# Fitting an antibody Fv to 7,8-dihydroneopterin aldolase

An arginine at the end of a helix marks this site on 7,8-dihydroneopterin aldolase from Schleiferiaceae, meeting both the VH and VL domains of the starting antibody. All structures and outcomes here are computed predictions, and real binding may differ.

Target sequence: MRFKIKLENIRIYGFNGCIEEESKIGTEYIVNIEITTVNTSYKIDELTETVDYCQVYAIIEEESRNRYNLIETLAHKIFHRIKSIPNIEGCIVEIKKLNPPINGDVESVTVIFAT

Starting Fv: VH: EVKLEESGGGLVQPGGSMKLSCAASGFDIGKVWTDWVRQSPEKGLEWVAEIRPTPGGIAIHYAESVKGRFTVSRDDSKSSVYLQMNSLRAEDTGIYYCSGDNFAYWGQGTLVTVSA VL: QVVLTQSPGIMSASPGEKVTITCSASSSVTNIYWFQQKPGTSPKLWIYSTSYLASGVPARFRGSGSGTSYSLTISRMEAEDAATYYCQQQAKLPVTFGGGTKLEIK

In silico complex, binder last:
């Protein structure tokens, strides 16, 4: 049996970009996670039979403290750490960067990493 | 040009108090992580505290060795971060650095000596 | 807290030699940061997020590692590389530094 678990609108503040850039300020990111898990036993009400979403959040918080040059790299790191958790069949990682440095009227840029 | 400049160090007796200042120019201190790091010959580099922006305002964290005795604050109008140090001990002796932008920039350091 | 152990504590290298400095973590960390410090100066960010060279760092420097084992490598030692190098982790509070490696020129 498959379940979907979503962690929605996780707000983080992080630094992504080259250190020598003029915009040396952190910015807000919005992270969305969707996990497809496999649980073949309805009879067992135990934490070992499901994904610990606190562990998923901890991964996001830890990686948000790292500086990567690209938000794609941040999404990739988060994705692979989540996929390493037992009983995960699929994972979608979405990272939205607000007010991107684009010459134009663009509210956000979103990176999606999925299987 | 990004600059950080610490001040306020000196000689203080055990149990005393001292306030360090970190003046910043060339970046918006209200939107940048700022850390205090100290250095001594005995312990090397030791993280003391951070003040960082969050979506909800600010977050401040302390090393366990200083928690309850040290307080970090920020004055955006003066572009400065402060470290109020109370109940000082001999082991607090060292050079105190202000660091910004996730440790990318460091001031020159200010010496704090806690001695009877 | 995560304890970082650097090895060696002190080393010497001749110009042109390959240098490797290690940093071992007491529990798994996501990245290691490296700082260079010369006598009478402040630490400088040298390598961030394990493998990215900070601005102005010569290409002869390389950072690598994962989990609990990390290293800084200089492909060919130069006199200006003589300094103390510190590793650091910051993803798991409290932020912690290694004890440092003093690298001397022969």
């Amino acid at each position: 049996m498959r379940f979907k678990i979503k962690l929605e609108n996780i707000r983080i503040y992080g630094f992504n970009g080259c250190i020598e850039e003029e915009s040396k300020i952190g910015t807000e990111y919005i992270v969305n996670i969707e996990i497809t898990t496999v649980n073949t036993s309805y009879k067992i009400d135990e934490l070992t039979e499901t994904v610990d979403y606190c562990q998923v959040y901890a991964i996001i918080e830890e990686e948000s403290r790292n500086r990567y040059n690209l938000i794609e790299t941040l999404a990739h790191k988060i994705f692979h750490r989540i996929k390493s958790i037992p009983n995960i069949e699929g994972c979608i990682v979405e990272i939205k960067k607000l007010n991107p440095p684009i010459n134009g009227d663009v509210e956000s840029v979103t990176v999606i990493f999925a299987t | 040009e990004v600059k950080l400049e610490e001040s306020g160090g000196g000689l203080v007796q055990p149990g005393g108090s001292m306030k360090l200042s970190c003046a910043a120019s060339g970046f918006d201190i209200g939107k940048v992580w700022t850390d205090w790091v100290r250095q001594s010959p005995e312990k090397g580099l030791e993280w003391v505290a951070e003040i960082r922006p969050t979506p909800g305002g600010i977050a401040i964290h302390y090393a366990e060795s200083v928690k309850g005795r040290f307080t970090v604050s920020r004055d955006d109008s003066k572009s400065s971060v402060y470290l109020q140090m109370n109940s000082l001990r001999a082991e607090d002796t060292g050079i105190y650095y202000c660091s910004g932008d996730n440790f990318a920039y460091w001031g020159q350091g200010t010496l704090v000596t806690v001695s009877a | 807290q995560v304890v970082l152990t650097q090895s060696p504590g002190i080393m010497s290298a001749s110009p042109g030699e390959k240098v490797t400095i290690t940093c071992s973590a007491s529990s798994s960390v996501t990245n290691i940061y490296w700082f260079q410090q010369k006598p009478g100066t402040s630490p400088k960010l040298w390598i961030y997020s394990t493998s990215y060279l900070a601005s102005g760092v010569p290409a002869r420097f390389r950072g690598s590692g994962s989990g609990t084992s990390y290293s800084l490598t200089i492909s060919r030692m130069e006199a200006e590389d003589a300094a103390t190098y510190y590793c650091q982790q910051q993803a798991k509070l409290p932020v912690t530094f290694g004890g440092g490696t003093k690298l001397e020129i022969k």

Numbering is sequential along each chain, with no antibody scheme applied. Antibody residues are labelled VH or VL; the rest belong to the target.

That arginine, Arg65, forms a salt bridge with VH Glu50 and lies against VH Trp33 and VL Leu93. The loop following it, Asn66 to Asn69, mostly faces VL, while Arg11, Tyr13 and Phe15 face VH. Each candidate is built from the current lead, initially the starting Fv, and compared with it.

## Candidate 1

VH Arg52 to Gln removes a positive charge near Arg65, and VL Asn31 to Pro replaces a CDR-L1 side chain that hydrogen-bonds to Asn66 and Tyr68. The pair is predicted to destabilize the complex severely. No reliable pose emerges. Proline cannot reproduce those hydrogen bonds and may distort the loop, though either swap could be responsible.

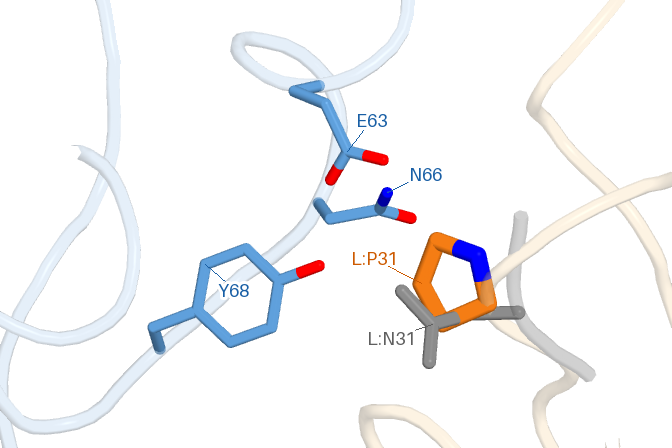
VL Asn31 (gray) to Pro (orange), overlaid on the earlier pose, with target Glu63, Asn66 and Tyr68 in blue. Dashes in these pictures mark polar contacts in a single prediction; only those that persist from model to model count as bonds in the text.

## Candidate 2

VH Asn102 to Leu changes a CDR-H3 residue that only grazes Arg65 and Arg67. VL Thr30 to Ser and VL Asn31 to Asp alter neighbours that both hydrogen-bond to Asn66 and also contact Glu63 and Tyr68, respectively. Predicted affinity increases, and all three swaps enter the current lead.

VH Leu102 packs against Phe15 and Arg67. VL Ser30 hydrogen-bonds to Glu63, Asn66 and, through its backbone, Lys77. VL Asp31 keeps the Tyr68 bond and gains a salt bridge with Lys77. The added packing and charge pairing probably outweigh the aspartate's closeness to Glu63.

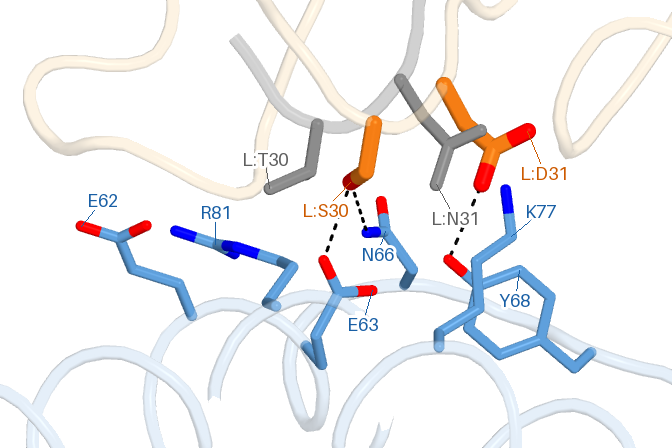
VL Thr30 to Ser and VL Asn31 to Asp, with target Glu63, Asn66, Tyr68 and Lys77.

## Candidate 3

VL Asp31 to Glu lengthens the partner of Lys77, while VL Tyr33 to Trp replaces a residue that hydrogen-bonds to Asn66 and the Arg67 backbone. The modelled interface deteriorates sharply, leaving the Fv's placement uncertain. Both side chains grow, and tryptophan lacks the hydroxyl, so they may disturb a closely fitted polar network.

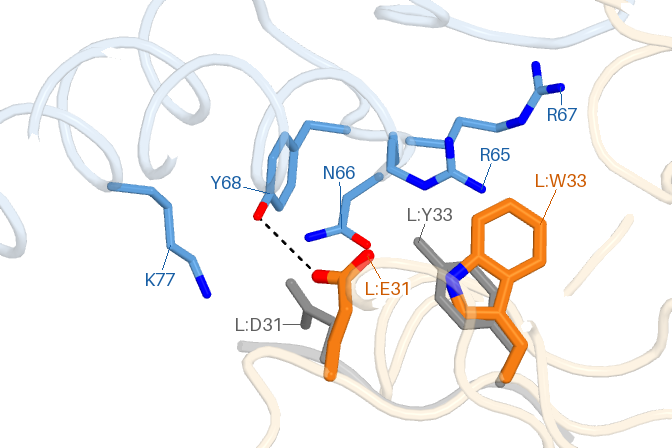
VL Asp31 to Glu and VL Tyr33 to Trp, near target Asn66, Arg67, Tyr68 and Lys77.

## Candidate 4

VH Pro55 to Asn changes a residue resting on Arg11 and Glu28; VL Ser55 to Ile removes a hydroxyl bonded to Glu20. Predicted affinity is essentially unchanged, and the current lead stays. The asparagine still touches Arg11, and the isoleucine lies against Glu20, suggesting that neither the proline ring nor that hydrogen bond is indispensable.

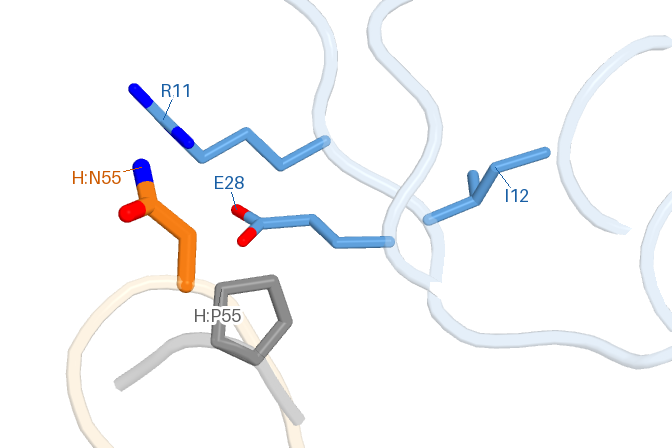
VH Pro55 to Asn beside target Arg11, Ile12 and Glu28.

## Candidate 5

VL Tyr33 to Glu puts an acid in place of the ring that reaches Asn66 and Arg67, and VL Leu93 to Tyr enlarges a neighbour of Arg65. This is predicted to impair binding greatly. Although VL Tyr93 hydrogen-bonds to Arg65, VL Glu33 makes no lasting target contact. Losing hold of the target loop probably costs more than the new bond returns.

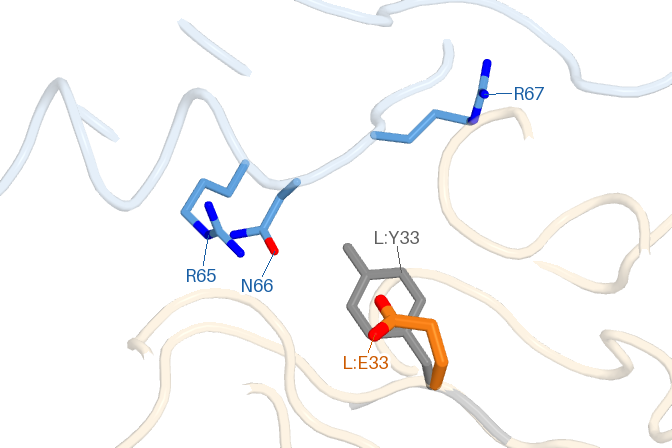
VL Tyr33 to Glu with target Arg65, Asn66 and Arg67.

## Candidate 6

VL Tyr33 to Thr shortens the same loop-binding residue. With it comes VL Gln90 to Asp, at a position bonded to Arg65 through each partner's backbone. Predicted affinity decreases steeply. The threonine appears too short to reach the target, and the aspartate keeps only the bond from its own backbone. Both swaps thus give up bonds to the target's main chain, a plausible cause.

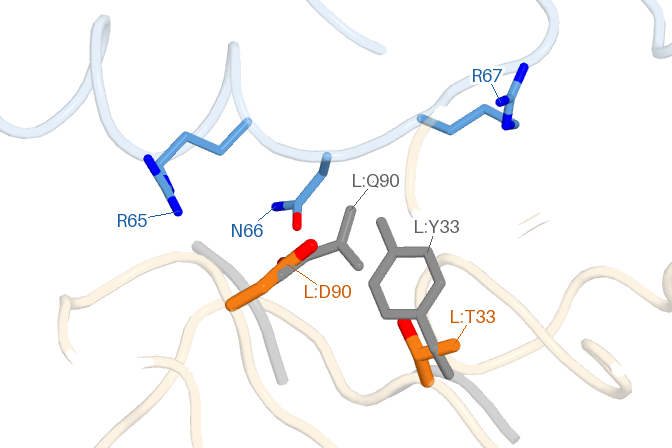
VL Gln90 to Asp and VL Tyr33 to Thr, facing target Arg65, Asn66 and Arg67.

## Candidate 7

VH Glu50 to Trp removes the salt bridge to Arg65, and VL Ala91 to Tyr puts a ring where a methyl meets Glu62. Together they are predicted to destabilize the complex greatly. Without a dependable pose, lost charge pairing and crowding both remain possible explanations.

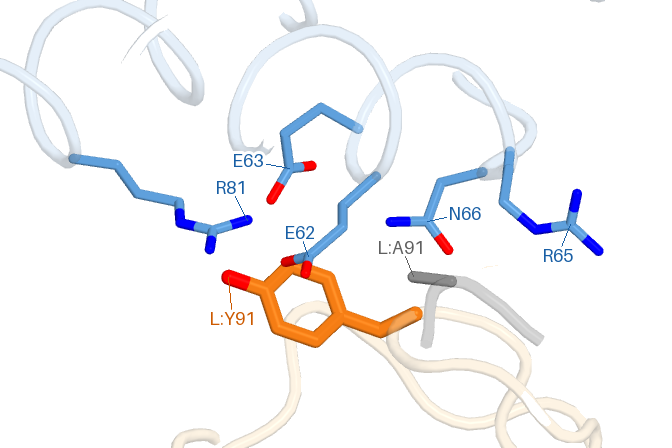
VL Ala91 to Tyr, overlaid on the earlier pose, among target Glu62, Glu63, Arg65, Asn66 and Arg81.

## Candidate 8

VH Glu50 to Ile makes the acidic partner of Arg65 hydrophobic, while VL Tyr52 to His changes a ring lying against Asn69. Predicted affinity falls far below that of the current lead, and the pose is unresolved. Losing the glutamate is common to this candidate and the previous one, which suggests, without isolating it, that Arg65 needs its countercharge.

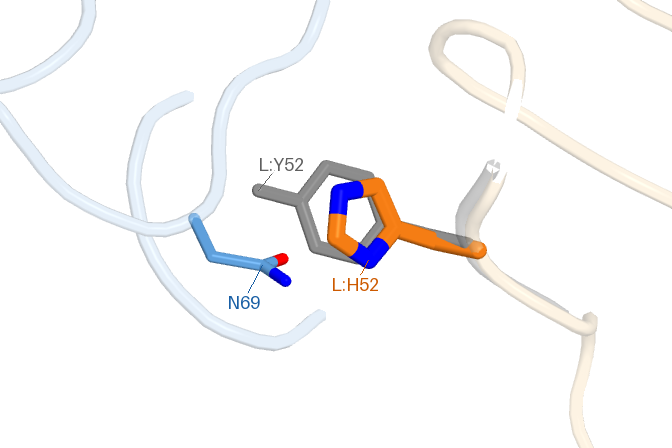
VL Tyr52 to His, overlaid on the earlier pose, next to target Asn69.

## Candidate 9

VH Trp33 to Leu and VH Leu102 to Lys replace residues that share Phe15 and touch Arg65 and Arg67, respectively. VL Tyr33 to His changes the partner of Asn66 and Arg67. The modelled interface holds about level, and the swaps are not kept.

VH Leu33 scarcely reaches Arg65, but VH Lys102 hydrogen-bonds to Asn16 and the backbones of Ser64 and Asn66. VL His33 retains a bond to Asn66. The new polar contacts may offset the lost Phe15 packing.

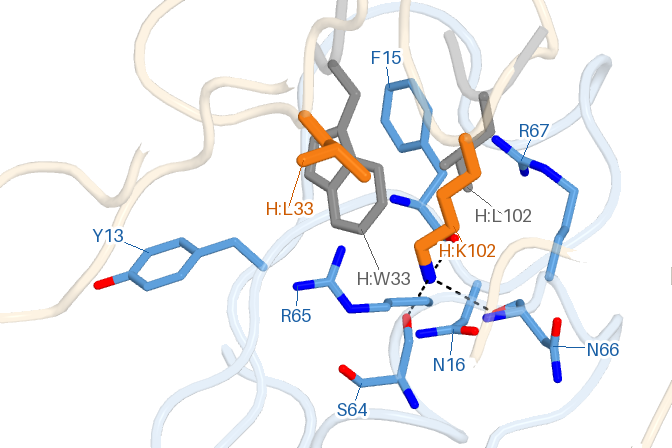
VH Leu102 to Lys and VH Trp33 to Leu, with target Phe15, Asn16 and Ser64 through Arg67.

## Candidate 10

VL Tyr33 to Val and VL Tyr48 to Leu remove rings that between them engage Asn66, Arg67 and Asn69. VL Leu93 to Tyr adds one beside Arg65. The combination is predicted to impair binding severely. Its contacts cannot be assigned reliably, but aliphatic side chains cannot supply the tyrosines' hydrogen bonds, which probably contributes.

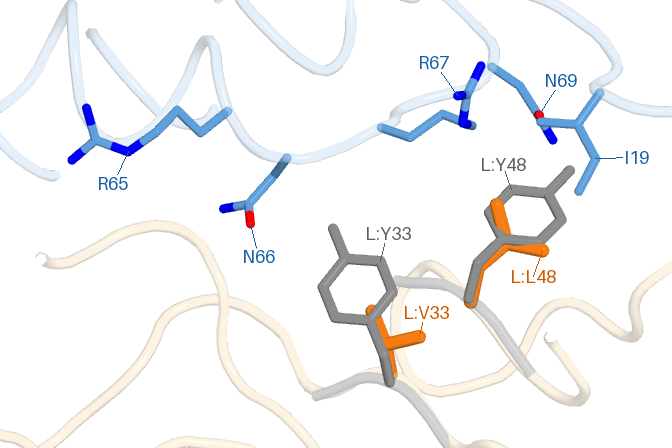
VL Tyr48 to Leu and VL Tyr33 to Val, near target Ile19, Asn66, Arg67 and Asn69.

## Candidate 11

VL Asp31 to Gly deletes the side chain holding Tyr68 and Lys77, and VL Tyr52 to Arg replaces the ring on Asn69. The modelled interface deteriorates markedly. Both new residues merely brush the target, and VL Ser30 loses its bond to Glu63. A loosened CDR-L1 network is a likely reason.

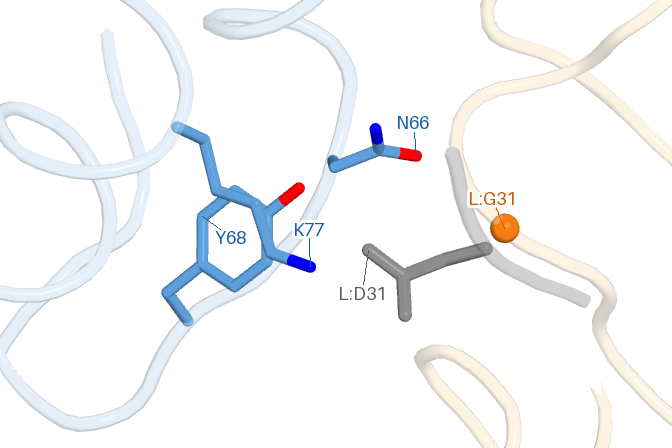
VL Asp31 to Gly with target Asn66, Tyr68 and Lys77.

## Candidate 12

VL Ala91 to Gly and VL Lys92 to Arg alter adjacent CDR-L3 residues that rest against Glu62. Predicted affinity hardly moves, so the current lead stands. Arginine preserves that packing and the positive charge, while glycine makes only glancing contact. The alanine methyl seems to contribute little.

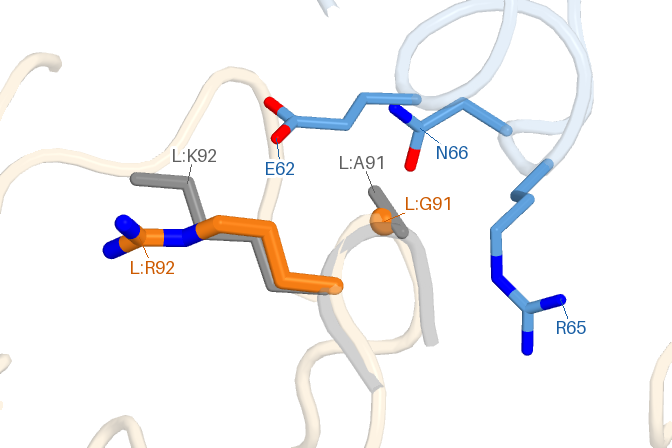
VL Ala91 to Gly and VL Lys92 to Arg, beside target Glu62, Arg65 and Asn66.

## Candidate 13

VH Pro55 to Ile places a branched side chain at the contact with Arg11 and Glu28; VL Leu93 to Trp enlarges the residue against Arg65. A large decrease in predicted affinity follows, with no trustworthy pose. Since VH position 55 accepts asparagine, crowding by the tryptophan is a reasonable suspicion, although the isoleucine cannot be cleared.

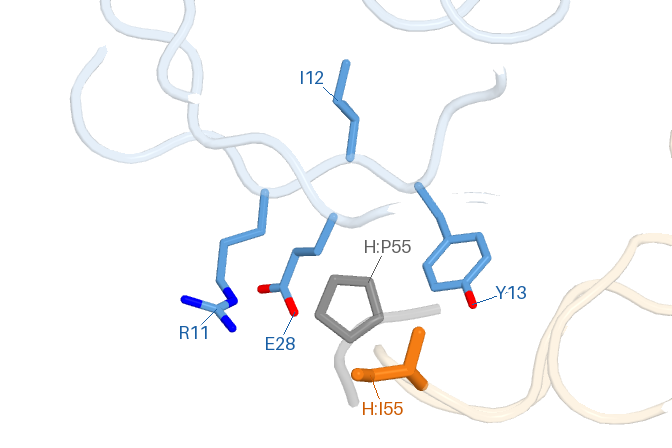
VH Pro55 to Ile, overlaid on the earlier pose, with target Arg11, Ile12, Tyr13 and Glu28.

## Candidate 14

VH Asp101 to Gln neutralizes a residue that touches Phe15 and forms a salt bridge with Arg67. VL Leu93 to Ile reshapes the contact with Arg65. The pair is predicted to stabilize the complex, and this becomes the current lead.

VH Gln101 gives up the salt bridge but keeps its backbone bond to Arg67 and adds hydrogen bonds to the backbones of Ser23 and Lys24. VL Ile93 stays against Arg65, and VL Lys92 gains a salt bridge with Glu62. Glutamine's longer reach and ability to donate hydrogen bonds may suit this main chain, though the swaps' contributions cannot be separated.

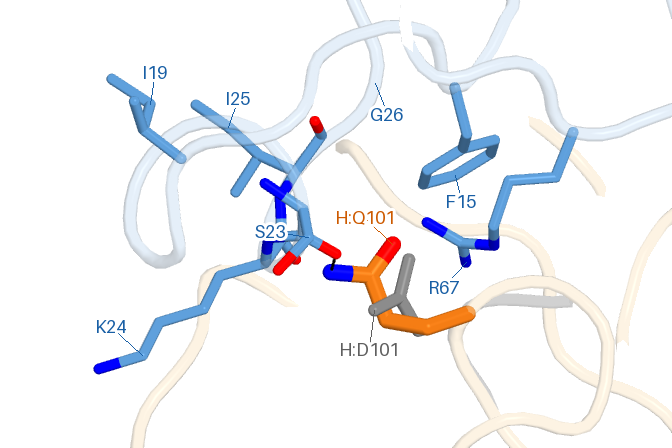
VH Asp101 to Gln among target Phe15, Ser23, Lys24, Ile25 and Arg67.

## Candidate 15

VH Ala104 to Leu and VL Tyr52 to Asn change residues now only skimming the target, the former at Arg67 and the latter at Asn69 and Thr73. The modelled interface improves, and both swaps are carried forward.

VH Leu104 packs against Lys24, while VL Asn52 remains marginal. VH Gln101 gains a bond to the Ile25 backbone and VH Leu102 meets Arg65, although CDR-H1 loses some contacts. Leucine covering the lysine's hydrocarbon stem plausibly helps seat CDR-H3, but the VL swap may also matter.

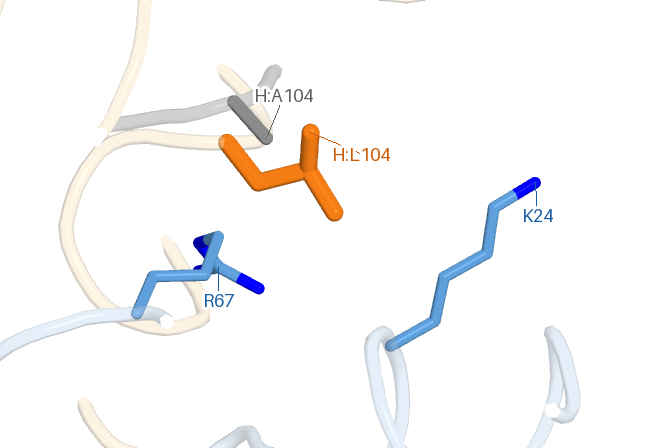
VH Ala104 to Leu with target Lys24 and Arg67.

## Candidate 16

VH Leu104 to Phe and VL Ser30 to Phe introduce rings at the Lys24 contact and the Glu63 hydrogen bond, respectively. They are predicted to impair binding heavily, and the Fv finds no convincing placement. Either ring may be too bulky, and phenylalanine cannot stand in for the serine hydroxyl.

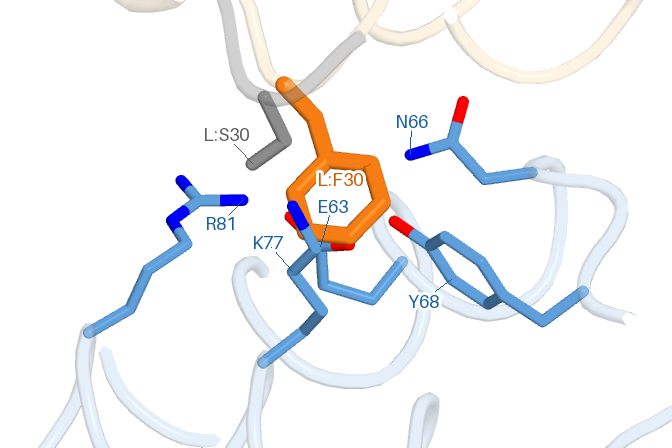
VL Ser30 to Phe, overlaid on the earlier pose, near target Glu63, Asn66, Tyr68, Lys77 and Arg81.

## Candidate 17

VH Leu102 to Trp enlarges the residue against Phe15 and Arg65, and VL Tyr33 to Asp shortens the partner of Asn66 and Arg67. Predicted affinity decreases, and neither swap is kept. The tryptophan contacts Gly14, Phe15 and Gly26 and bonds to the Arg65 backbone, but the aspartate has no stable target partner. That loss, with the broken salt bridge between VH Arg52 and Glu61, probably outweighs the added packing.

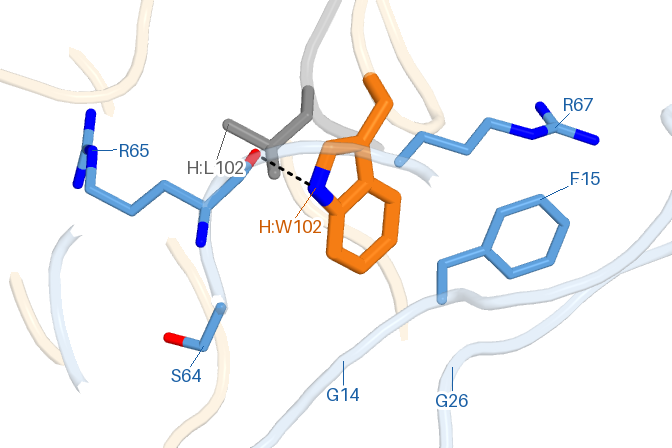
VH Leu102 to Trp among target Gly14, Phe15, Gly26 and Arg65.

## The final design and what the target wants

Candidate 15 is the best overall, with predicted binding far better than that of the starting Fv. It carries VH Gln101, VH Leu102, VH Leu104, VL Ser30, VL Asp31, VL Asn52 and VL Ile93.

Final Fv: VH: EVKLEESGGGLVQPGGSMKLSCAASGFDIGKVWTDWVRQSPEKGLEWVAEIRPTPGGIAIHYAESVKGRFTVSRDDSKSSVYLQMNSLRAEDTGIYYCSGQLFLYWGQGTLVTVSA VL: QVVLTQSPGIMSASPGEKVTITCSASSSVSDIYWFQQKPGTSPKLWIYSTSNLASGVPARFRGSGSGTSYSLTISRMEAEDAATYYCQQQAKIPVTFGGGTKLEIK

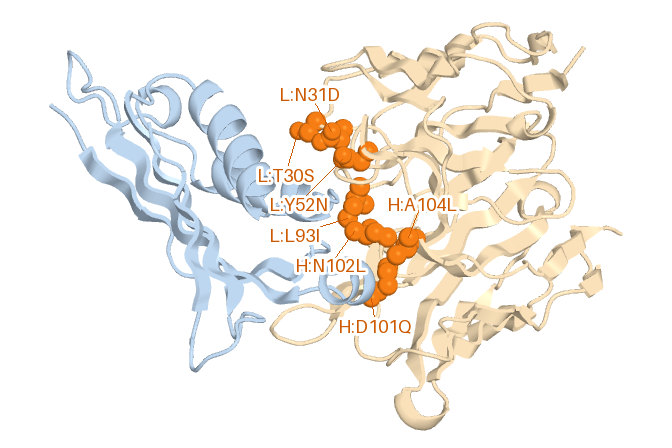
The final complex, with the target pale blue, the Fv pale orange and side chains that differ from the start as orange spheres.

The predictions favor surrounding Arg65 with an acid, VH Glu50, and hydrophobic neighbours such as VH Trp33 and leucine or isoleucine at VL position 93. Along the adjoining target loop, they favor side chains that both pack and hydrogen-bond, namely VL Tyr33 and VL Tyr48. Histidine is the only replacement for VL Tyr33 seen without a predicted loss. Short polar residues suit CDR-L1, with VL Ser30 facing Glu63 and VL Asp31 engaging Tyr68 and Lys77.

In CDR-H3, the favored pattern is an amide, VH Gln101, reaching the backbone around Lys24, with VH Leu102 on Phe15 and VH Leu104 on Lys24. Lysine at VH position 102 offers a polar alternative in one combination.

Because every swap arrives with others, the warnings apply most firmly to the combinations tried. The predictions disfavor removing the acid at VH position 50, placing acidic, small or oversized residues at VL position 33, and replacing VL Asp31 with glycine or glutamate. They also argue against proline at that position and new aromatic bulk at VL positions 30, 91 and 93.